User: Which surface does this nanobody cover on its target, a Post-SET domain-containing protein from Actinomycetota?

Target: MGAREERLGANEALFREVNEHVAEVAEQFIAGESPMEFSCECGDGACVEKIAMTVDEYEAVRAKATQFAVVPGHEVPDIERVVERHPNYLVIEKQDPDAEEVARETDPRT

Starting nanobody: QVQLVESGGGSVQAGGSLRLSCAASGKTGSIAVMGWFRQAPGKEREGVAALVVAIDQTYYADSVKGRFTVSLDNAKNTVYLQMNSLKPEDTALYYCAAKIFRGGGGRVGKDWDYWGQGTQVTVSA

Computed backbone of the complex, before any changes:
């Protein structure tokens, strides 16, 4: 496991866990399908960007352990590819074996 | 461990305001969400407001939206609930609660990890 892939994966997993809390709080406190602010799930630990997504859109990304939602330009092309392009966010998928392993090991849905 | 202590409860007439405080101590850096709940006599405990700390994002139950505001003072590790335009139906024991980070790979559930002792709010007609 490369140190870079571990660091990027750890940061992405942290932002993913923040977003799990956002989704749970939204379901517990708020009814409806309005877009809400989720954290950008990129590998930059200093990232403070937010993404407007509905809970359903977020759940679709979370359904796959190796997919993440990021602001455009925050993707890391050598270890992941863009699988969906939306006006305000990208869905990326890890394709590097080390990055896939970290994403699966930190999957909050397992 | 995290400890939560509420204060600021009391009696007020309808239309009035109160500000509740929840002071957090211990391993406060592990806190992911701060929440306020309330329980009226004979009723189930219900969620009032929550703040997701990392993104400074707040959420409110429909019954209090526009009247209550949650905020955080990071320097004091204290979350506040400003309650305006109070109504008799806001009368309840108000609790502060926290959810902690699991560090990835852990399931985020509905349960809250730490609870305060509660502070009483009574609103007279």

Advisor: It covers a helical face of the target from L14 to F29, neighbouring strands around S39 and K50, and a patch near T106. Numbering is sequential along each chain, not an antibody scheme. Every structure and outcome here is computed, and none rests on a binding measurement.

User: What do the binder changes A54→L and Q57→N do in CDR2?

Advisor: Together they are predicted to stabilize the complex, so this design becomes the reference for comparison. A54 touches target V18; the longer leucine also reaches L14. Q57 only grazes target E37 and K50, whereas N57 hydrogen-bonds to K50 and the E37 backbone. Either change could supply the gain.

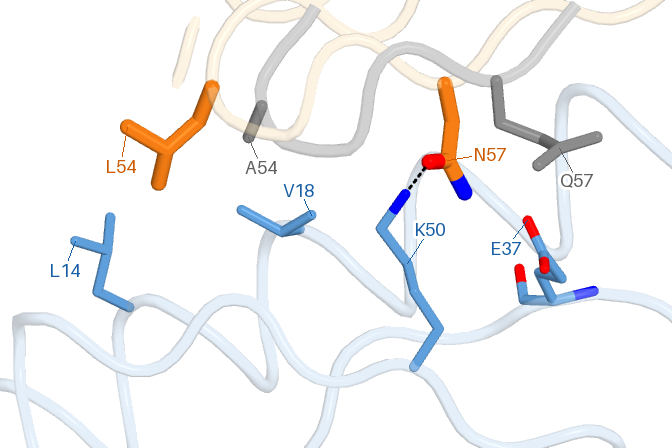
A54→L and Q57→N, with old side chains gray, new ones orange, and target L14, V18, E37 and K50 blue. The close-ups each come from a single predicted structure, whose polar contacts are dashed; a bond that most other predictions lack is treated as absent in the text.

User: What about adding Y59→F, R102→V and G109→T?

Advisor: This design is predicted to stabilize the complex further and becomes the reference. In CDR2, F59 gives up tyrosine's hydrogen bond to the target E37 backbone and shifts from V22 and M36 toward A26 and F29. In CDR3, V102 keeps the backbone bond to target E17, and T109, like glycine, skims target E24.

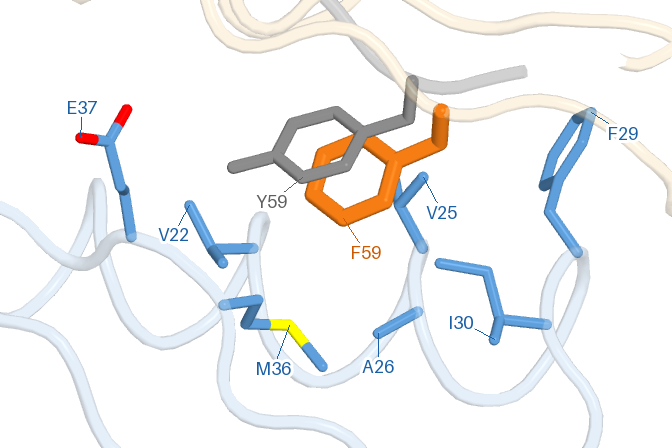
Y59→F among target V25, A26, F29 and I30.

User: And I55→G in CDR2?

Advisor: It is predicted to destabilize the complex greatly. Glycine keeps the backbone bond to target K50 but has no side chain to rest against V18 and S39, suggesting that isoleucine's packing matters. Binder N57 also loses its bond to K50.

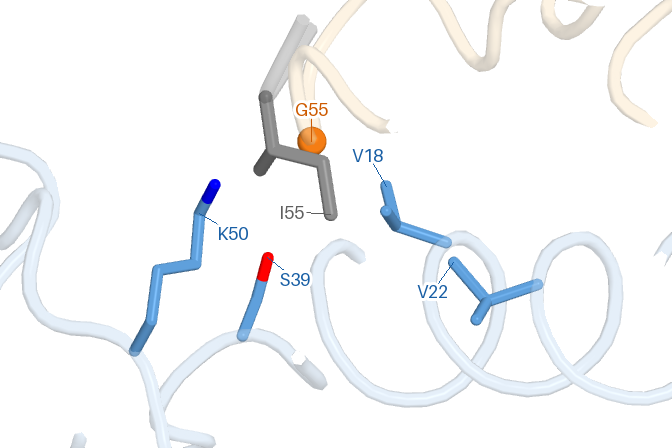
I55→G near target V18, S39 and K50.

User: What does G105→K do in CDR3?

Advisor: Lysine here is predicted to destabilize the complex. G105 bonds backbone to backbone with target T106, while K105 finds no lasting partner. Glycine probably permits the loop shape this bond needs.

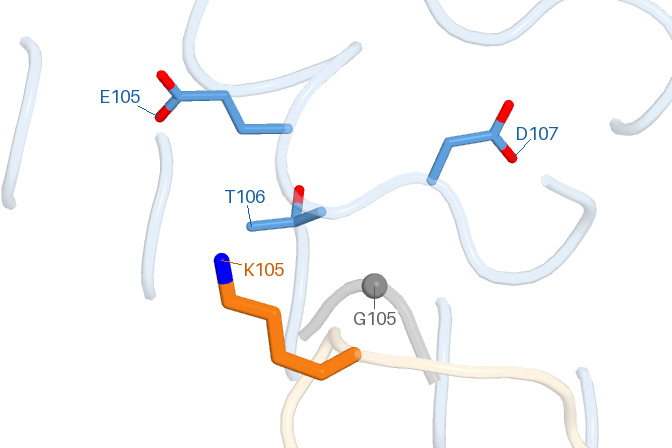
G105→K beside target E105, T106 and D107.

User: Suppose G105→K comes with F59→Y and V102→R?

Advisor: The trio is predicted to destabilize the complex. The bond to target T106 disappears again, and Y59 lacks phenylalanine's contacts with target A26 and F29. R102 retains its backbone bond, but binder R107 now lies near the like-charged target R109.

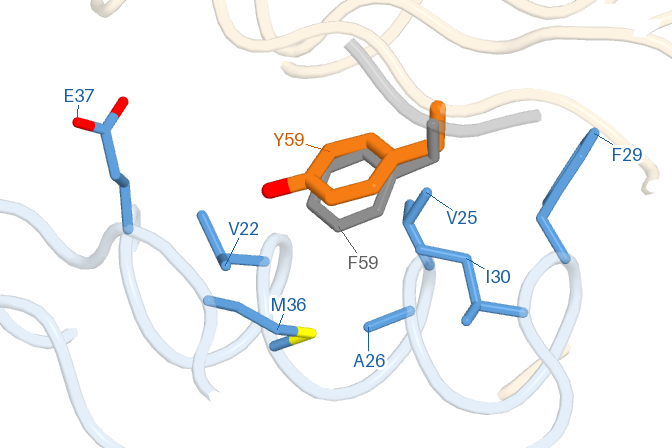
F59→Y among target V25, A26, F29 and I30.

User: How do N57→Q, F101→L and G105→R fare?

Advisor: They are predicted to destabilize the complex severely. Q57 loses the bond to target K50, and R105 the bond to target T106. In CDR3, F101 covers target L14, E17 and V18, but the smaller leucine reaches only E17. Each loss may contribute.

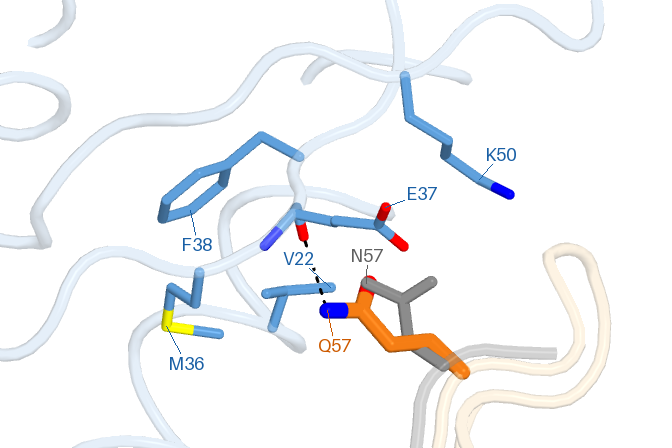
N57→Q near target E37 and K50.

User: What about A32→D in CDR1 with V108→I in CDR3?

Advisor: The pair is predicted to destabilize the complex. A32 rests against target H21, a contact aspartate loses. I108 touches target E20, H21 and E24 as valine does, but binder L54 and I55 slip off target V18.

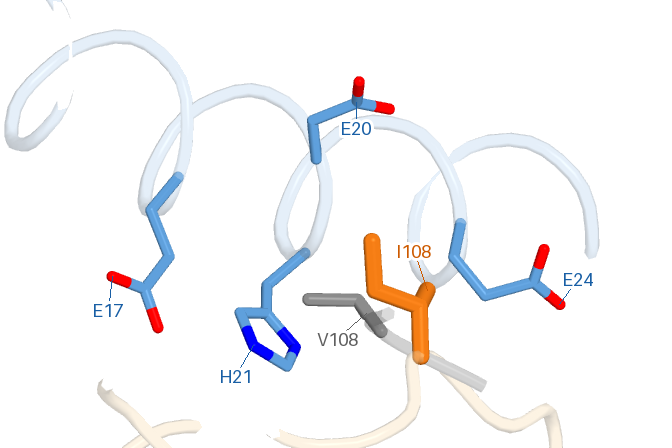
V108→I against target E20, H21 and E24.

User: And G103→Y with G104→I in CDR3?

Advisor: These changes are predicted to destabilize the complex. Y103 keeps the backbone bond to target E17, and I104 merely brushes target E105. Binder G105 and K110 lose their backbone bonds to target T106 and Q28, so the bulk may distort the loop.

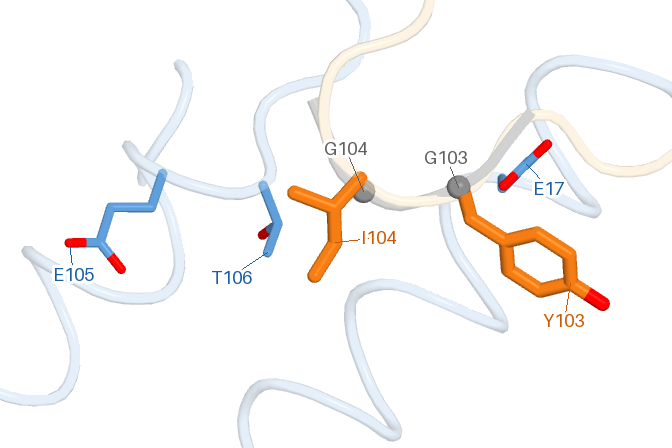
G103→Y and G104→I near target E17, E105 and T106.

User: What happens with N57→W, G104→H and W112→N?

Advisor: This design is predicted to destabilize the complex sharply. W57 spreads over target V22 and the strands, and H104 bonds to the target E105 backbone. However, N57's hydrogen bonds vanish, as do the bond from CDR3's W112 to target Q28 and backbone bonds elsewhere. The added packing apparently cannot compensate.

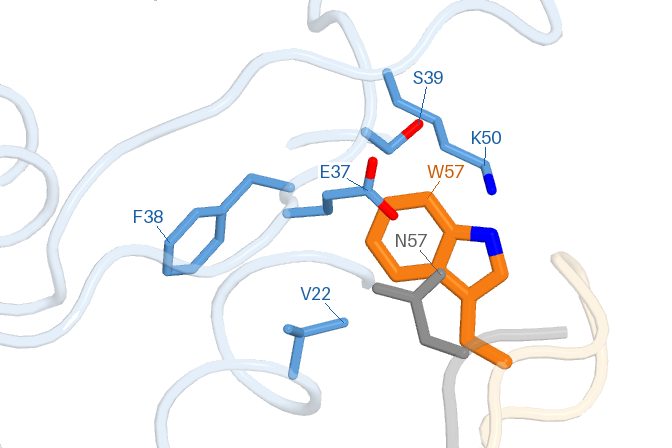
N57→W against target V22, E37, F38, S39 and K50.

User: What does V102→R do alone?

Advisor: Restoring arginine is predicted to destabilize the complex. Both residues bond to target E17 through their backbone, so the contacts don't explain the difference.

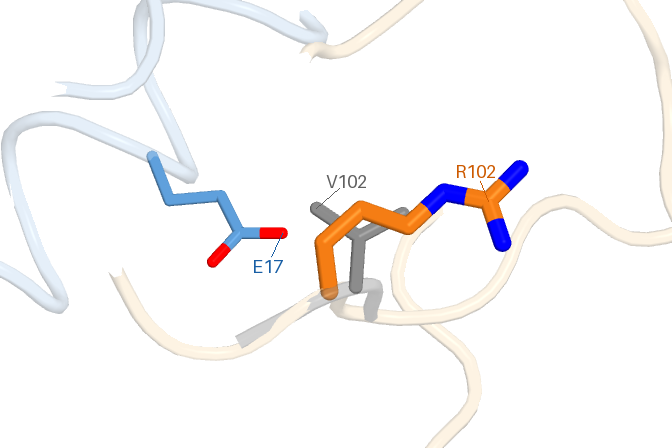
V102→R beside target E17.

User: And V102→D?

Advisor: Aspartate is predicted to destabilize the complex strongly. The backbone bond to target E17 persists, and binder G104 gains one. Repulsion from E17 is plausible, though charge cannot be everything, since arginine also trails valine.

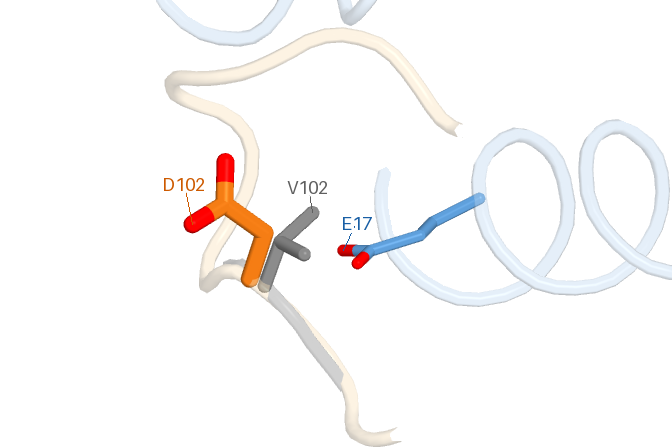
V102→D beside target E17.

User: How about D56→S in CDR2 with G103→E?

Advisor: Together they are predicted to destabilize the complex. S56 gives up only a faint contact with target K50. E103 loses glycine's backbone bond to target E17, perhaps because the acids repel, and binder G105 lets go of target T106.

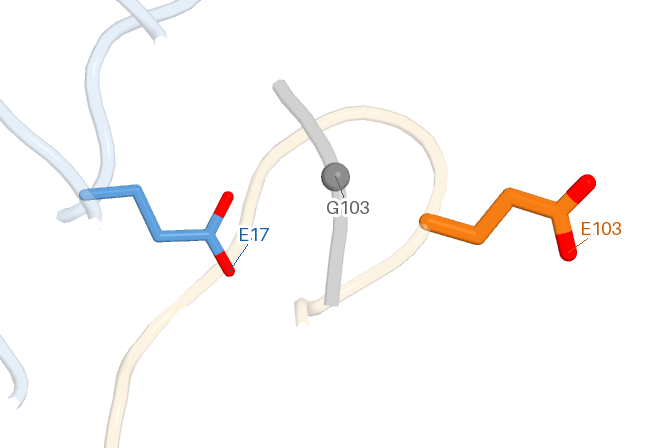
G103→E near target E17.

User: What follows from I55→K and R107→T?

Advisor: They are predicted to destabilize the complex by a wide margin. K55 keeps isoleucine's contacts and adds target F15 and a bond to the C47 backbone. In CDR3, T107 bonds to the backbone of target P108, which arginine hardly reaches. Yet binder N57 and G105 lose their bonds to target K50 and T106, and placing lysine's charge among hydrophobic residues may be costly.

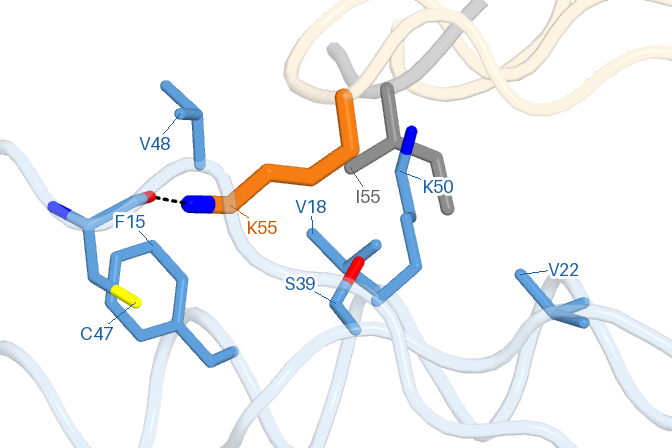
I55→K among target F15, V18, S39, C47 and K50.

User: What about V108→I by itself?

Advisor: It is predicted to destabilize the complex greatly. Isoleucine keeps target E20 and H21 but trades E24 for E17, while binder I55 leaves target S39. The site may fit valine closely, though the contacts don't explain the milder outcome alongside A32→D.

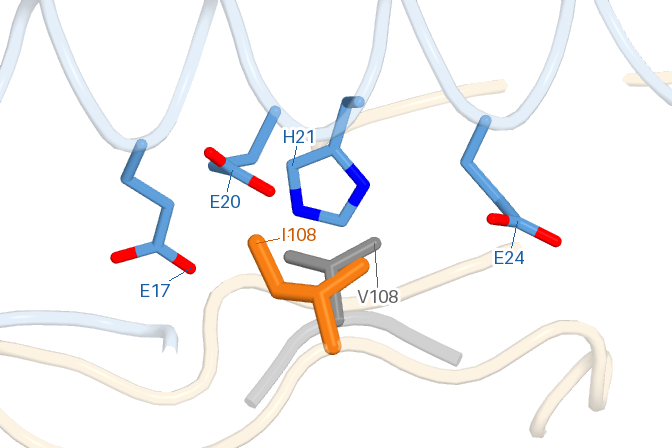
V108→I among target E17, E20, H21 and E24.

User: And F59→L?

Advisor: Leucine is predicted to stabilize the complex, making this design the reference. It keeps target V25, A26 and I30 and exchanges F29 for M36, while binder W112 gains contact with V25. A branched side chain may fit this hydrophobic patch better than a ring.

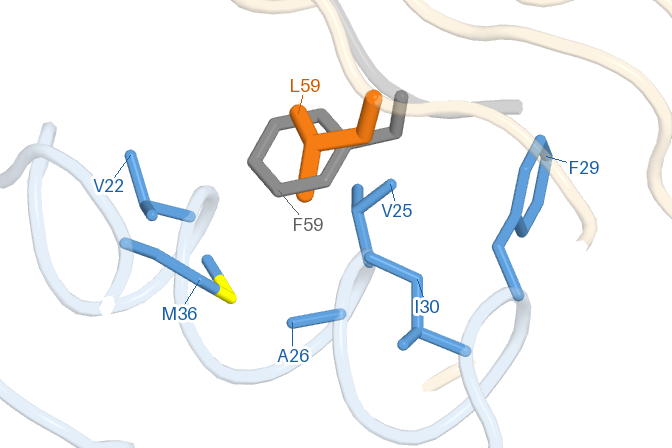
F59→L among target V25, A26, F29, I30 and M36.

User: How do D56→P, G106→L and V108→I compare with that?

Advisor: They are predicted to destabilize the complex severely. P56 stays at the fringe of target K50, and L106 in CDR3 gains target E17 and H21. But I108 retains only H21, which binder A32 and V33 no longer touch. Given its effect alone, V108→I probably contributes.

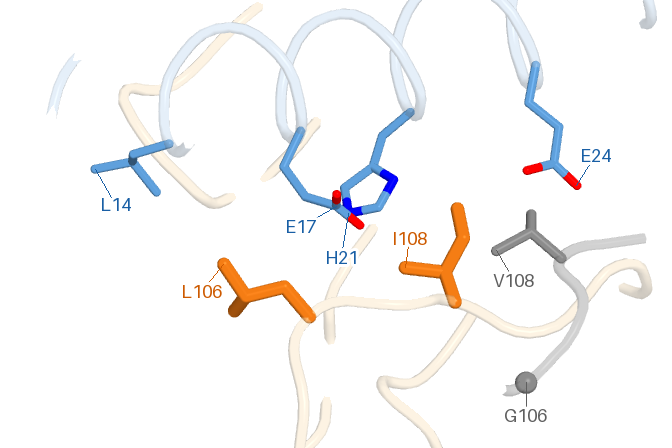
V108→I and G106→L near target L14, E17, H21 and E24, with the old binder laid onto the new pose.

User: What about V108→Y with K110→H in CDR3?

Advisor: This pair is predicted to destabilize the complex strongly. Y108 keeps target E20 but leaves H21 and E24 for P108, suggesting that the ring is too large for valine's place. H110 settles against target E24, which K110 only skims, and binder K99 gains a salt bridge to E24, apparently without offsetting the loss.

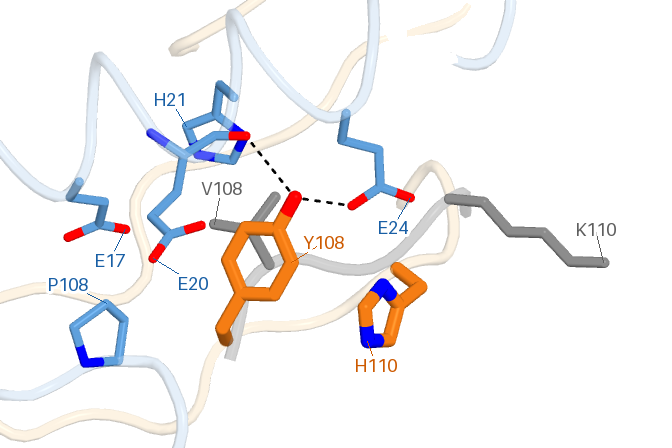
V108→Y and K110→H near target E20, H21, E24 and P108.

User: Which design is best overall, and what does this target want?

Advisor: The best carries A54→L, Q57→N, Y59→L, R102→V and G109→T. Its interface is modelled with confidence, and it is predicted to stabilize the complex greatly relative to the start.

Final nanobody: QVQLVESGGGSVQAGGSLRLSCAASGKTGSIAVMGWFRQAPGKEREGVAALVVLIDNTLYADSVKGRFTVSLDNAKNTVYLQMNSLKPEDTALYYCAAKIFVGGGGRVTKDWDYWGQGTQVTVSA

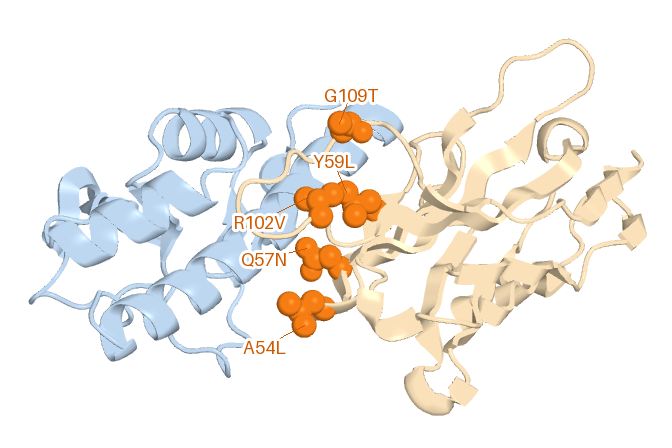
The final complex, with the target pale blue, the binder pale orange and side chains that differ from the start as orange spheres.

The predictions favor aliphatic side chains in CDR2: I55 against target V18 and S39, and L59 against target V25, A26, I30 and M36. Hydrophobic L54 and hydrogen-bonding N57 are supported as a pair. In CDR3, the predictions favor valine at 102 and 108, and glycine at 105 and probably 103, preserving backbone bonds to target T106 and E17. Aromatic F101 and W112 cover the target helix, though neither is changed in isolation. The changes to avoid are removing the side chain at binder position 55, putting charge at 102, and adding bulk at 105 or 108.